# Nanobody substitutions against the CHD1L helicase ATP-binding domain

The target was the helicase ATP-binding domain of human chromodomain-helicase-DNA-binding protein 1-like (CHD1L).

Target sequence: AQRFHCQNGCILGDEMGLGKTCQTIALFIYLAGRLNDEGPFLILCPLSVLSNWKEEMQRFAPGLSCVTYAGDKEERACLQQDLKQESRFHVLLTTYEICLKDASFLKSFPWSVLVVDEAHRLKNQSSLLHKTLSEFSVVFSLLLTGTPIQNSLQELYSLLSFVEPD

Starting nanobody, numbered sequentially along the chain: QVQLVESGGGLVQAGGSLRLSCAASRYIDNILIMAWFRRAPGKEREFVAAIYAGGGGTYYADSVKGRFTISRDHAKNTVSLQMNSLRPEDTAVYYCAIDIVRPRGRVLILEIYWGQGTRVTVSA

This is the structural model for those sequences.
């Protein structure tokens, strides 16, 4: 079982995007470089911030291979074929909705870190996404939230139940 | 409980240089990011510079790029900001920030520590 606690004191660079995205990417660099843990790492985010994640990965971690798993059903089928033949990637970036649609494919990977951006959305879709993700092989979970923890004690308890099956 | 203490602030003429330093109250071996922010009178805190401890490099705000250099002493767990070609617009209180990861069982906890700040005044 895995637990995640987020103390929301992110470094906020309004012009630079040095908040939760930057912290997450720094963690991946640390894991790959210092601990020889090259993943794979899974990032789930809303569609609205998918391109920002892609840009941040390219800017801050160009040495980490990042696959953007998105698109319509045909595009994703092509990506699945490519990944089955060439599964050498560090990070897979996708959305909540696509994760639910293609869960059988995505759960086939031995994820080292699962990142859920805007984790407050787990409350609104929590039973299905929560159940789906509980079937994934994940060593650590990282839940990112933009709200201060003081406003979300019940959100924290909900997120803890997600990562702690006991 | 980690406390961060900045030093090296002061009064300097435009065109001059200062070096800020930030020390932690104890050694921290799980640092992800070390950064500097600043707050000018009447303004919001803004990003200045960051260094990724895991080898991801350095990053600077556009307003200071080429003039400021962030560096880290790995052995002493300190971060410094060399500020050259200072301008009156650089007048602010400068804050050190350190982002760490702490595993707790099978959960990763991310924490950010902030210093109390050191004042930099650049006279025309």
């Amino acid at each position: 079982a895995q637990r995640f606690h987020c103390q929301n004191g992110c470094i906020l660079g309004d012009e630079m995007g040095l908040g939760k995205t930057c912290q997450t990417i720094a963690l991946f660099i640390y894991l790959a470089g210092r601990l020889n843990d090259e993943g794979p790492f899974l990032i789930l985010c809303p569609l609205s911030v998918l391109s920002n994640w892609k840009e941040e990965m390219q800017r801050f971690a160009p040495g980490l291979s990042c696959v953007t798993y998105a698109g319509d059903k045909e595009e994703r089928a092509c990506l699945q074929q490519d990944l089955k033949q060439e599964s050498r990637f560090h990070v897979l970036l996708t959305t909540y909705e696509i994760c639910l649609k293609d869960a059988s494919f995505l759960k086939s990977f031995p994820w080292s870190v699962l990142v859920v951006d805007e984790a407050h959305r787990l409350k609104n879709q929590s039973s299905l996404l929560h159940k789906t993700l509980s079937e994934f092989s994940v060593v650590f979970s990282l839940l990112l939230t933009g709200t201060p923890i003081q406003n979300s004690l019940q959100e924290l308890y909900s997120l803890l139940s997600f990562v702690e099956p006991d | 409980q980690v406390q961060l203490v900045e030093s090296g602030g002061g009064l300097v003429q435009a065109g001059g240089s200062l070096r800020l330093s930030c020390a932690a109250s104890r050694y921290i071996d799980n640092i992800l990011i070390m950064a500097w922010f600043r707050r000018a009178p009447g303004k919001e805190r803004e990003f200045v510079a960051a260094i990724y401890a895991g080898g991801g490099g350095t990053y600077y705000a556009d307003s200071v790029k080429g003039r400021f250099t962030i560096s880290r002493d790995h052995a002493k767990n300190t971060v410094s900001l060399q500020m050259n070609s200072l301008r009156p617009e650089d007048t602010a209180v400068y804050y050190c920030a350190i982002d760490i990861v702490r595993p707790r069982g099978r959960v990763l906890i991310l924490e950010i520590y902030w210093g109390q700040g050191t004042r930099v005044t650049v006279s025309a």

The structures and binding effects described here, however plausible, were computed rather than measured.

1. Changing valine 101 to isoleucine in CDR3 was predicted to destabilize the complex relative to the starting design, which remained the reference (the best design so far). Val101 had rested against Leu27 in a target helix. The mutant could not be placed reliably on the target, perhaps because there was little room for another methyl group.

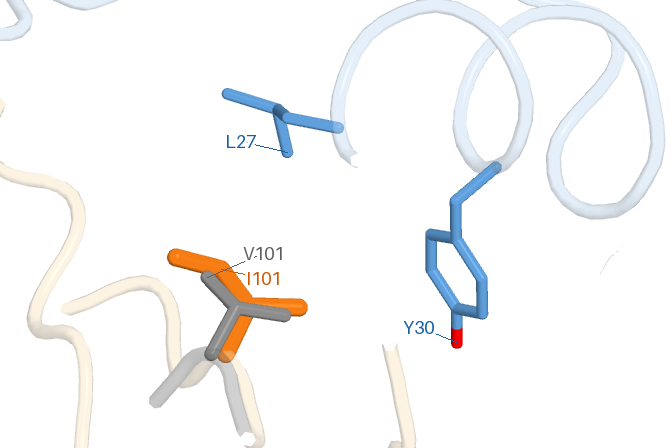
Valine 101 to isoleucine near target Leu27 and Tyr30, with the old side chain gray, the new one orange and target residues blue. Each close-up shows one of several predicted models, with close polar atoms joined by dashes; the text goes by what most predictions agree on, which may be fewer bonds.

2. Together, leucine 32 to phenylalanine in CDR1 and glycine 56 to tyrosine in CDR2 were predicted to weaken binding greatly. Leu32 had packed against target Ala26, Leu27 and Tyr30, while Gly56 only grazed target Ile29 and Phe60. No dependable binding mode emerged; either new ring might have crowded this helical surface.

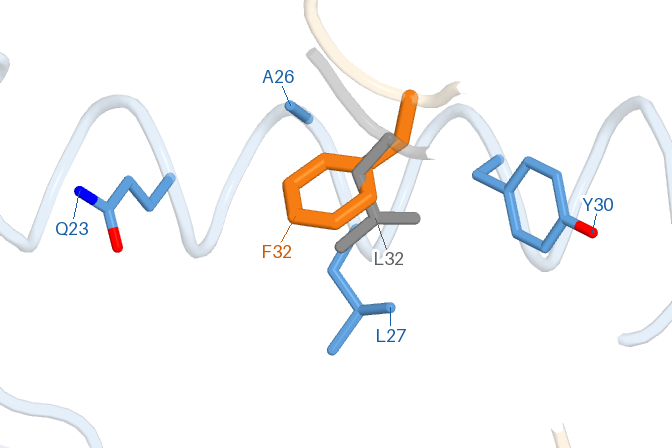
Leucine 32 to phenylalanine near target Gln23, Ala26, Leu27 and Tyr30.

3. With isoleucine 33 to tryptophan in CDR1, predicted affinity worsened. Ile33 had sat against target Gln23 and Ala26. An indole may have been too large there, although the mutant's placement was too uncertain to tell.

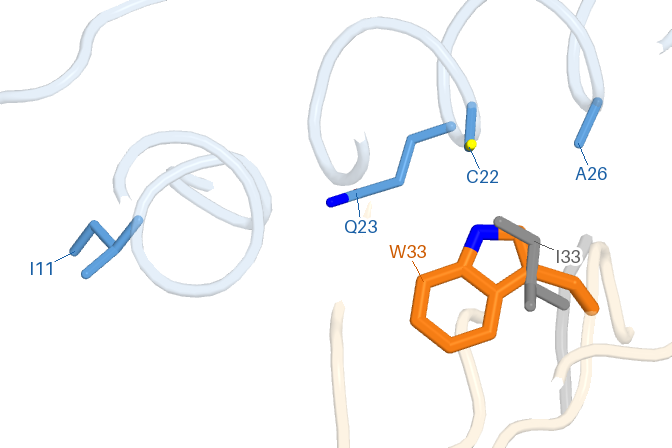
Isoleucine 33 to tryptophan near target Cys22, Gln23 and Ala26.

4. Against the reference, the CDR3 mutant isoleucine 109 to tyrosine roughly tied on predicted affinity and was not kept. Ile109 had touched target His5. In a shifted pose, the tyrosine also reached target Arg3 and Phe4 and hydrogen-bonded to that arginine, but these extra loop contacts brought no evident benefit.

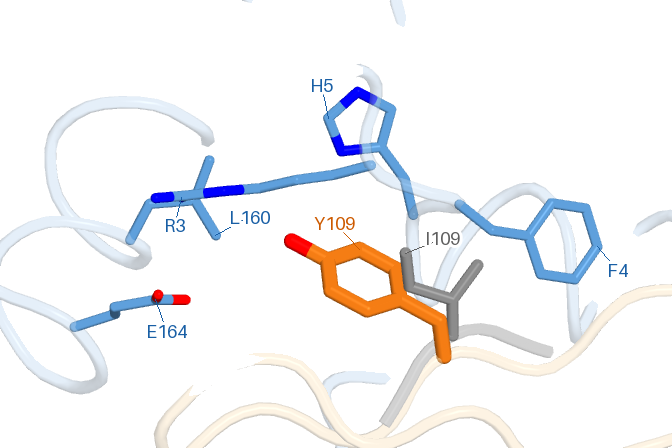
Isoleucine 109 to tyrosine near target Arg3, Phe4 and His5.

5. What valine 107 to aspartate and leucine 108 to threonine did in CDR3 was sharply reduce predicted binding. Leu108 had leaned on target Phe140, and Val107 had brushed target Phe140 and Val163. The mutant found no convincing orientation. Charged or polar groups beside these hydrophobic residues probably lost water without gaining suitable partners.

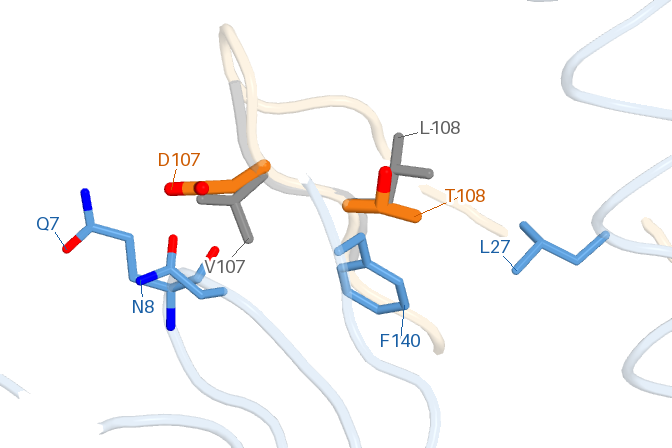
Valine 107 to aspartate and leucine 108 to threonine near target Leu27 and Phe140, with the old binder overlaid on the new pose.

6. Alanine 35 to tryptophan in CDR1, with glycine 54 to tyrosine in CDR2, greatly stabilized the modelled complex, and this mutant became the reference. Ala35 had made no consistent contact, and Gly54 had scarcely reached target Ile29. Now Trp35 packed against target Leu18, and Tyr54 against target Tyr30 and Arg34. The binder shifted, and its Asp99 gained a hydrogen bond to target Gln23. The larger side chains likely filled unused space, but neither was tested alone.

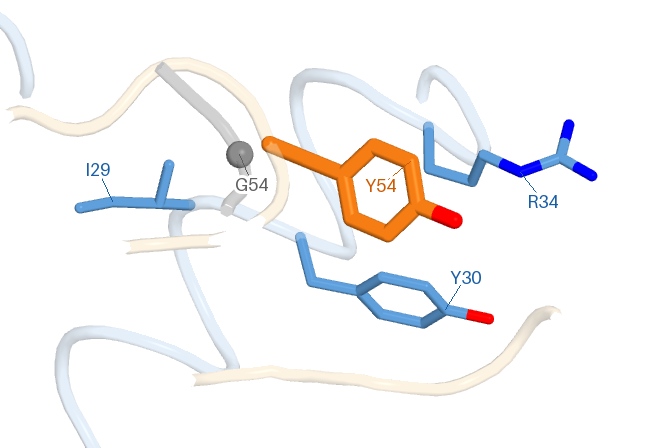
Glycine 54 to tyrosine near target Ile29, Tyr30 and Arg34.

7. Aspartate 99 to serine with isoleucine 112 to tyrosine, both in CDR3, was predicted to weaken binding. Ser99 kept the hydrogen bond to target Gln23. Whereas Ile112 had hardly engaged the target, Tyr112 met target Gly9 and Ile11 and also bonded to Gln23. However, the binder moved: its Arg106 lost a hydrogen bond to the target's Val138 backbone, and its Leu110 left target Gln23. These losses may have outweighed the gains.

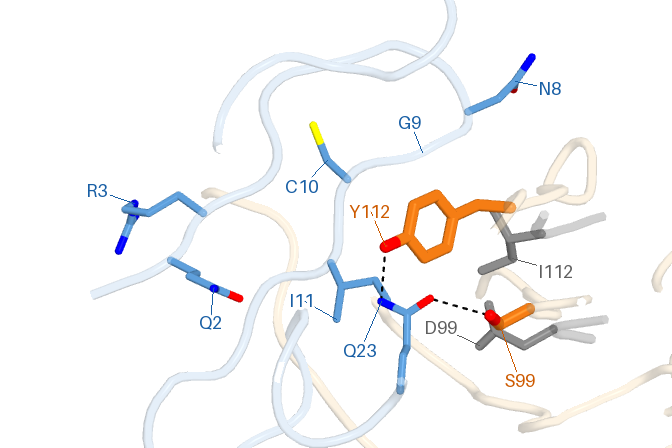
Aspartate 99 to serine and isoleucine 112 to tyrosine near target Gly9, Ile11 and Gln23.

8. With aspartate 99 to threonine and isoleucine 112 to threonine, predicted affinity was about maintained, and the reference stood. Thr99 touched target Gln23 without the hydrogen bond, and Thr112 made only glancing contacts. In the shifted pose, binder Asp29 formed a salt bridge with target Arg34, possibly compensating.

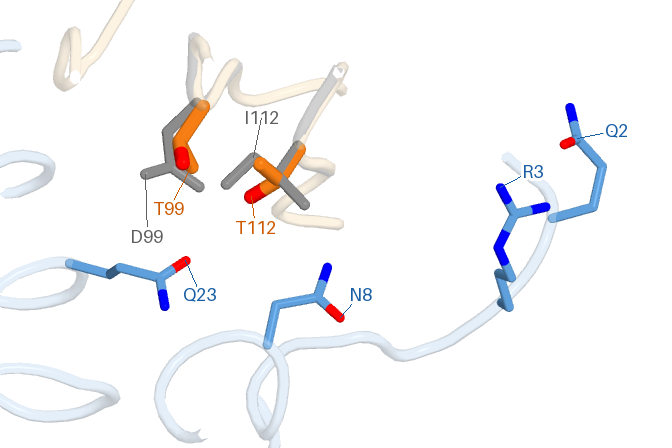
Aspartate 99 and isoleucine 112, each changed to threonine, near target Asn8 and Gln23.

9. Aspartate 99 to serine alone came out about level with the reference on predicted affinity and was not adopted. The hydroxyl preserved the hydrogen bond to target Gln23, so a negative charge seemed unnecessary. This pointed to Tyr112 as the likely liability in mutant 7.

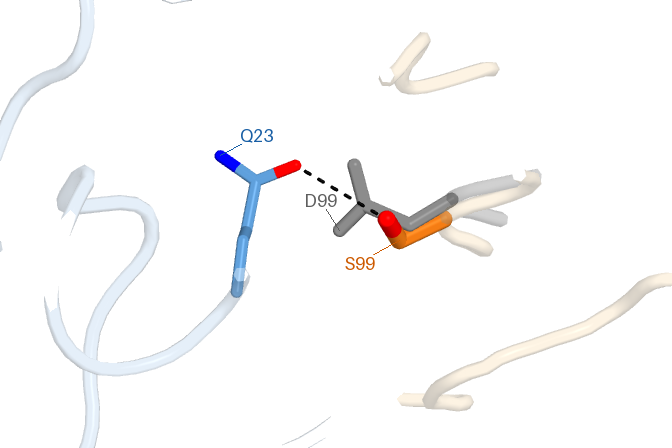
Aspartate 99 to serine beside target Gln23.

10. The effect of tyrosine 52 to alanine in CDR2 was a large drop in predicted binding. The ring had spanned target Cys22, Ala26, Ile29 and Phe60, whereas alanine reached only Phe60. The binder also shifted, pulling its Val101 off target Leu27. The ring appeared to anchor CDR2 in this hydrophobic patch.

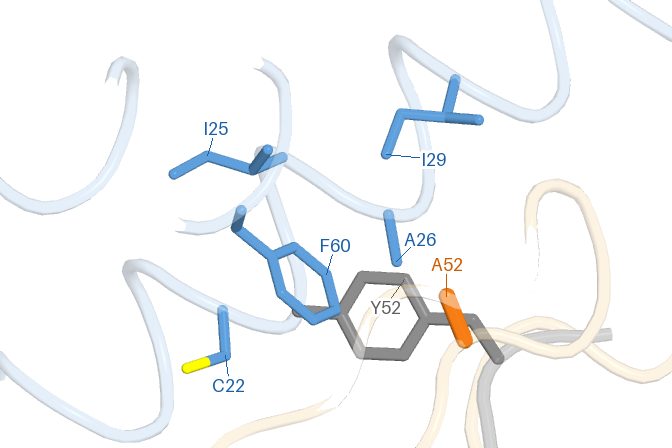
Tyrosine 52 to alanine among target Cys22, Ala26, Ile29 and Phe60.

11. Valine 107 to tryptophan with leucine 108 to methionine strongly destabilized the modelled complex. Trp107 kept valine's contact with target Leu160 and added Ser141, Leu143 and Leu156. Met108 retained leucine's packing against target Leu27, Val113 and Phe140 but lost the backbone hydrogen bond to Ser141 in a target strand. The altered pose also brought binder Glu44 and Glu46 near target Asp14. The lost bond and charge repulsion plausibly cost more than the added packing returned.

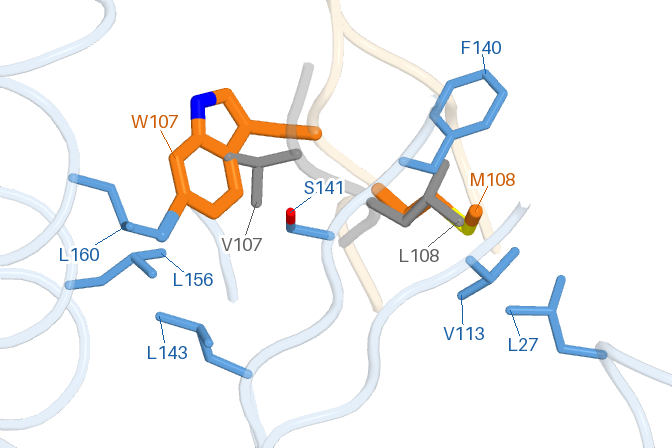
Valine 107 to tryptophan and leucine 108 to methionine near target Phe140, Ser141 and Leu160.

12. Tyrosine 52 to asparagine with isoleucine 112 to threonine was predicted to weaken binding. The small, polar Asn52 only skimmed target Ala26 and Ile29, while Thr112 met target Leu12 in a shifted pose. Since mutant 8 had tolerated Thr112, losing the ring was the likelier cause.

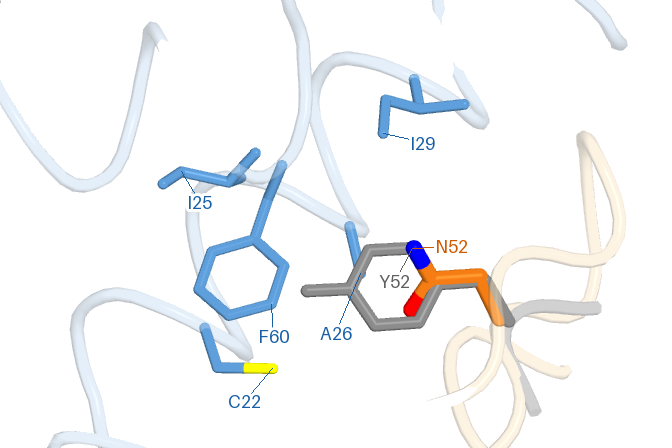
Tyrosine 52 to asparagine among target Cys22, Ala26, Ile29 and Phe60.

13. With tyrosine 52 to phenylalanine and tyrosine 54 to valine, predicted affinity improved, making this the reference. Phe52 kept all of tyrosine's packing partners, suggesting that the hydroxyl was dispensable. As the pose adjusted, Val54 stayed on target Tyr30 and traded Arg34 for Ile29 and Gly33. Less polar side chains may have suited this largely nonpolar surface, though their contributions were not separated.

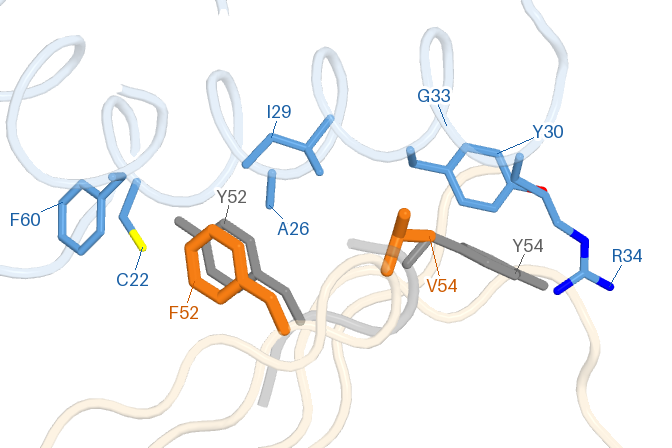
Tyrosine 52 to phenylalanine and tyrosine 54 to valine near target Ile29, Tyr30, Gly33 and Phe60.

14. Against the reference, the valine 107 to histidine mutant won narrowly on predicted affinity and replaced it. Valine had only grazed target Ser141, whereas the imidazole hydrogen-bonded to it. Binder framework residue Trp114 also gained contact with target Leu12. Either could account for the slight gain.

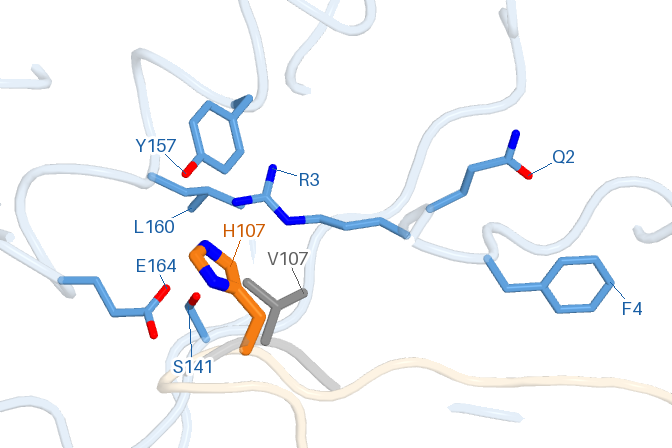
Valine 107 to histidine near target Ser141, Leu160 and Glu164.

15. Histidine 107 to tyrosine with glutamate 111 to threonine in CDR3 basically left predicted binding as it was, and neither was kept. Tyr107 gave up the hydrogen bond but lay against target Ser141, Leu143, Phe162 and Val163, so packing may have substituted for it. Binder position 111 had no lasting target contact in either form.

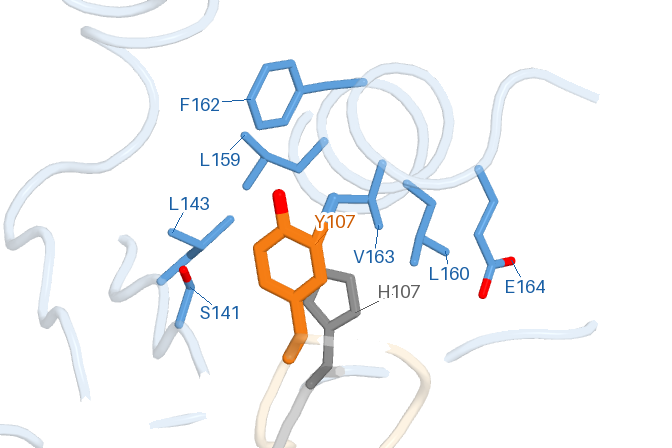
Histidine 107 to tyrosine near target Ser141, Leu143, Phe162 and Val163.

16. Isoleucine 109 to tyrosine with leucine 110 to tyrosine in CDR3 destabilized the modelled complex. Binder position 109 moved from target Arg3 to Cys6 and Tyr157. Tyr110 kept leucine's contacts with target Gln23 and Leu142 and added hydrogen bonds to the target backbone. Meanwhile, binder His107 lost its bond to target Ser141, and binder Trp35 and Val101 lost some packing. Tyr109 had been neutral in the starting design, so the bulk of Tyr110 was the likelier disturbance.

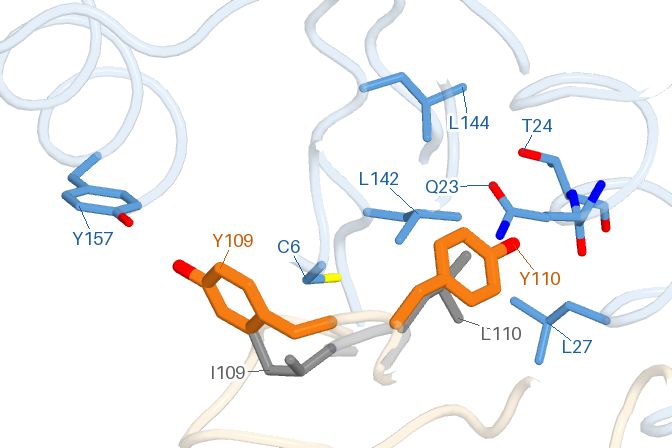
Isoleucine 109 and leucine 110, each changed to tyrosine, near target Cys6, Gln23, Leu142 and Tyr157.

The best design overall was mutant 14, predicted to bind far better than the start, with a confidently modelled interface. It carried Trp35, Phe52, Val54 and His107.

Final nanobody: QVQLVESGGGLVQAGGSLRLSCAASRYIDNILIMWWFRRAPGKEREFVAAIFAVGGGTYYADSVKGRFTISRDHAKNTVSLQMNSLRPEDTAVYYCAIDIVRPRGRHLILEIYWGQGTRVTVSA

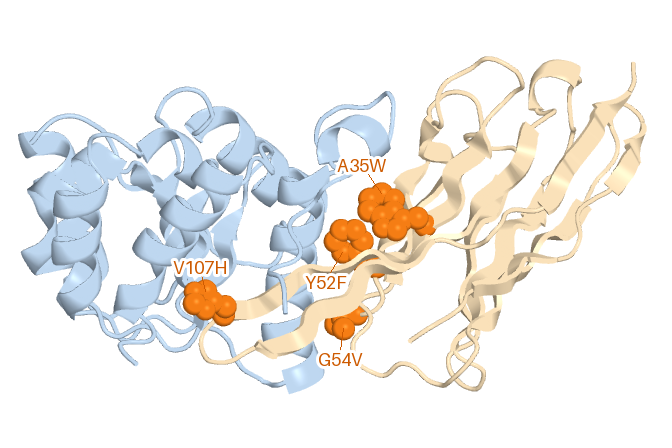
The final complex, with the target pale blue, the binder pale orange and side chains that differ from the start as orange spheres.

The predictions favored a binder that covered the target's helical face from Cys22 to Gly33, along with Phe60, with hydrophobic side chains. On the binder, that meant an aromatic ring at 52 and modest aliphatic residues at 32, 33 and 101. Tryptophan at 35, against target Leu12 and Leu18, and valine at 54 were each favored as part of a pair. In CDR3, the preferred arrangement kept Leu108 backbone-bonded to target Ser141 and Leu110 against target Gln23 and Leu142. Binder position 99 accepted small polar residues, and 107 slightly preferred histidine to valine, with tyrosine apparently comparable.

The predictions disfavored removing the binder's ring at 52 or enlarging 33 or 101. They also went against paired substitutions that replaced Leu108 or put aromatic rings at 32 and 56, at 110 or at 112. Extra contacts from a bulky side chain often failed to help when established hydrogen bonds were lost in exchange.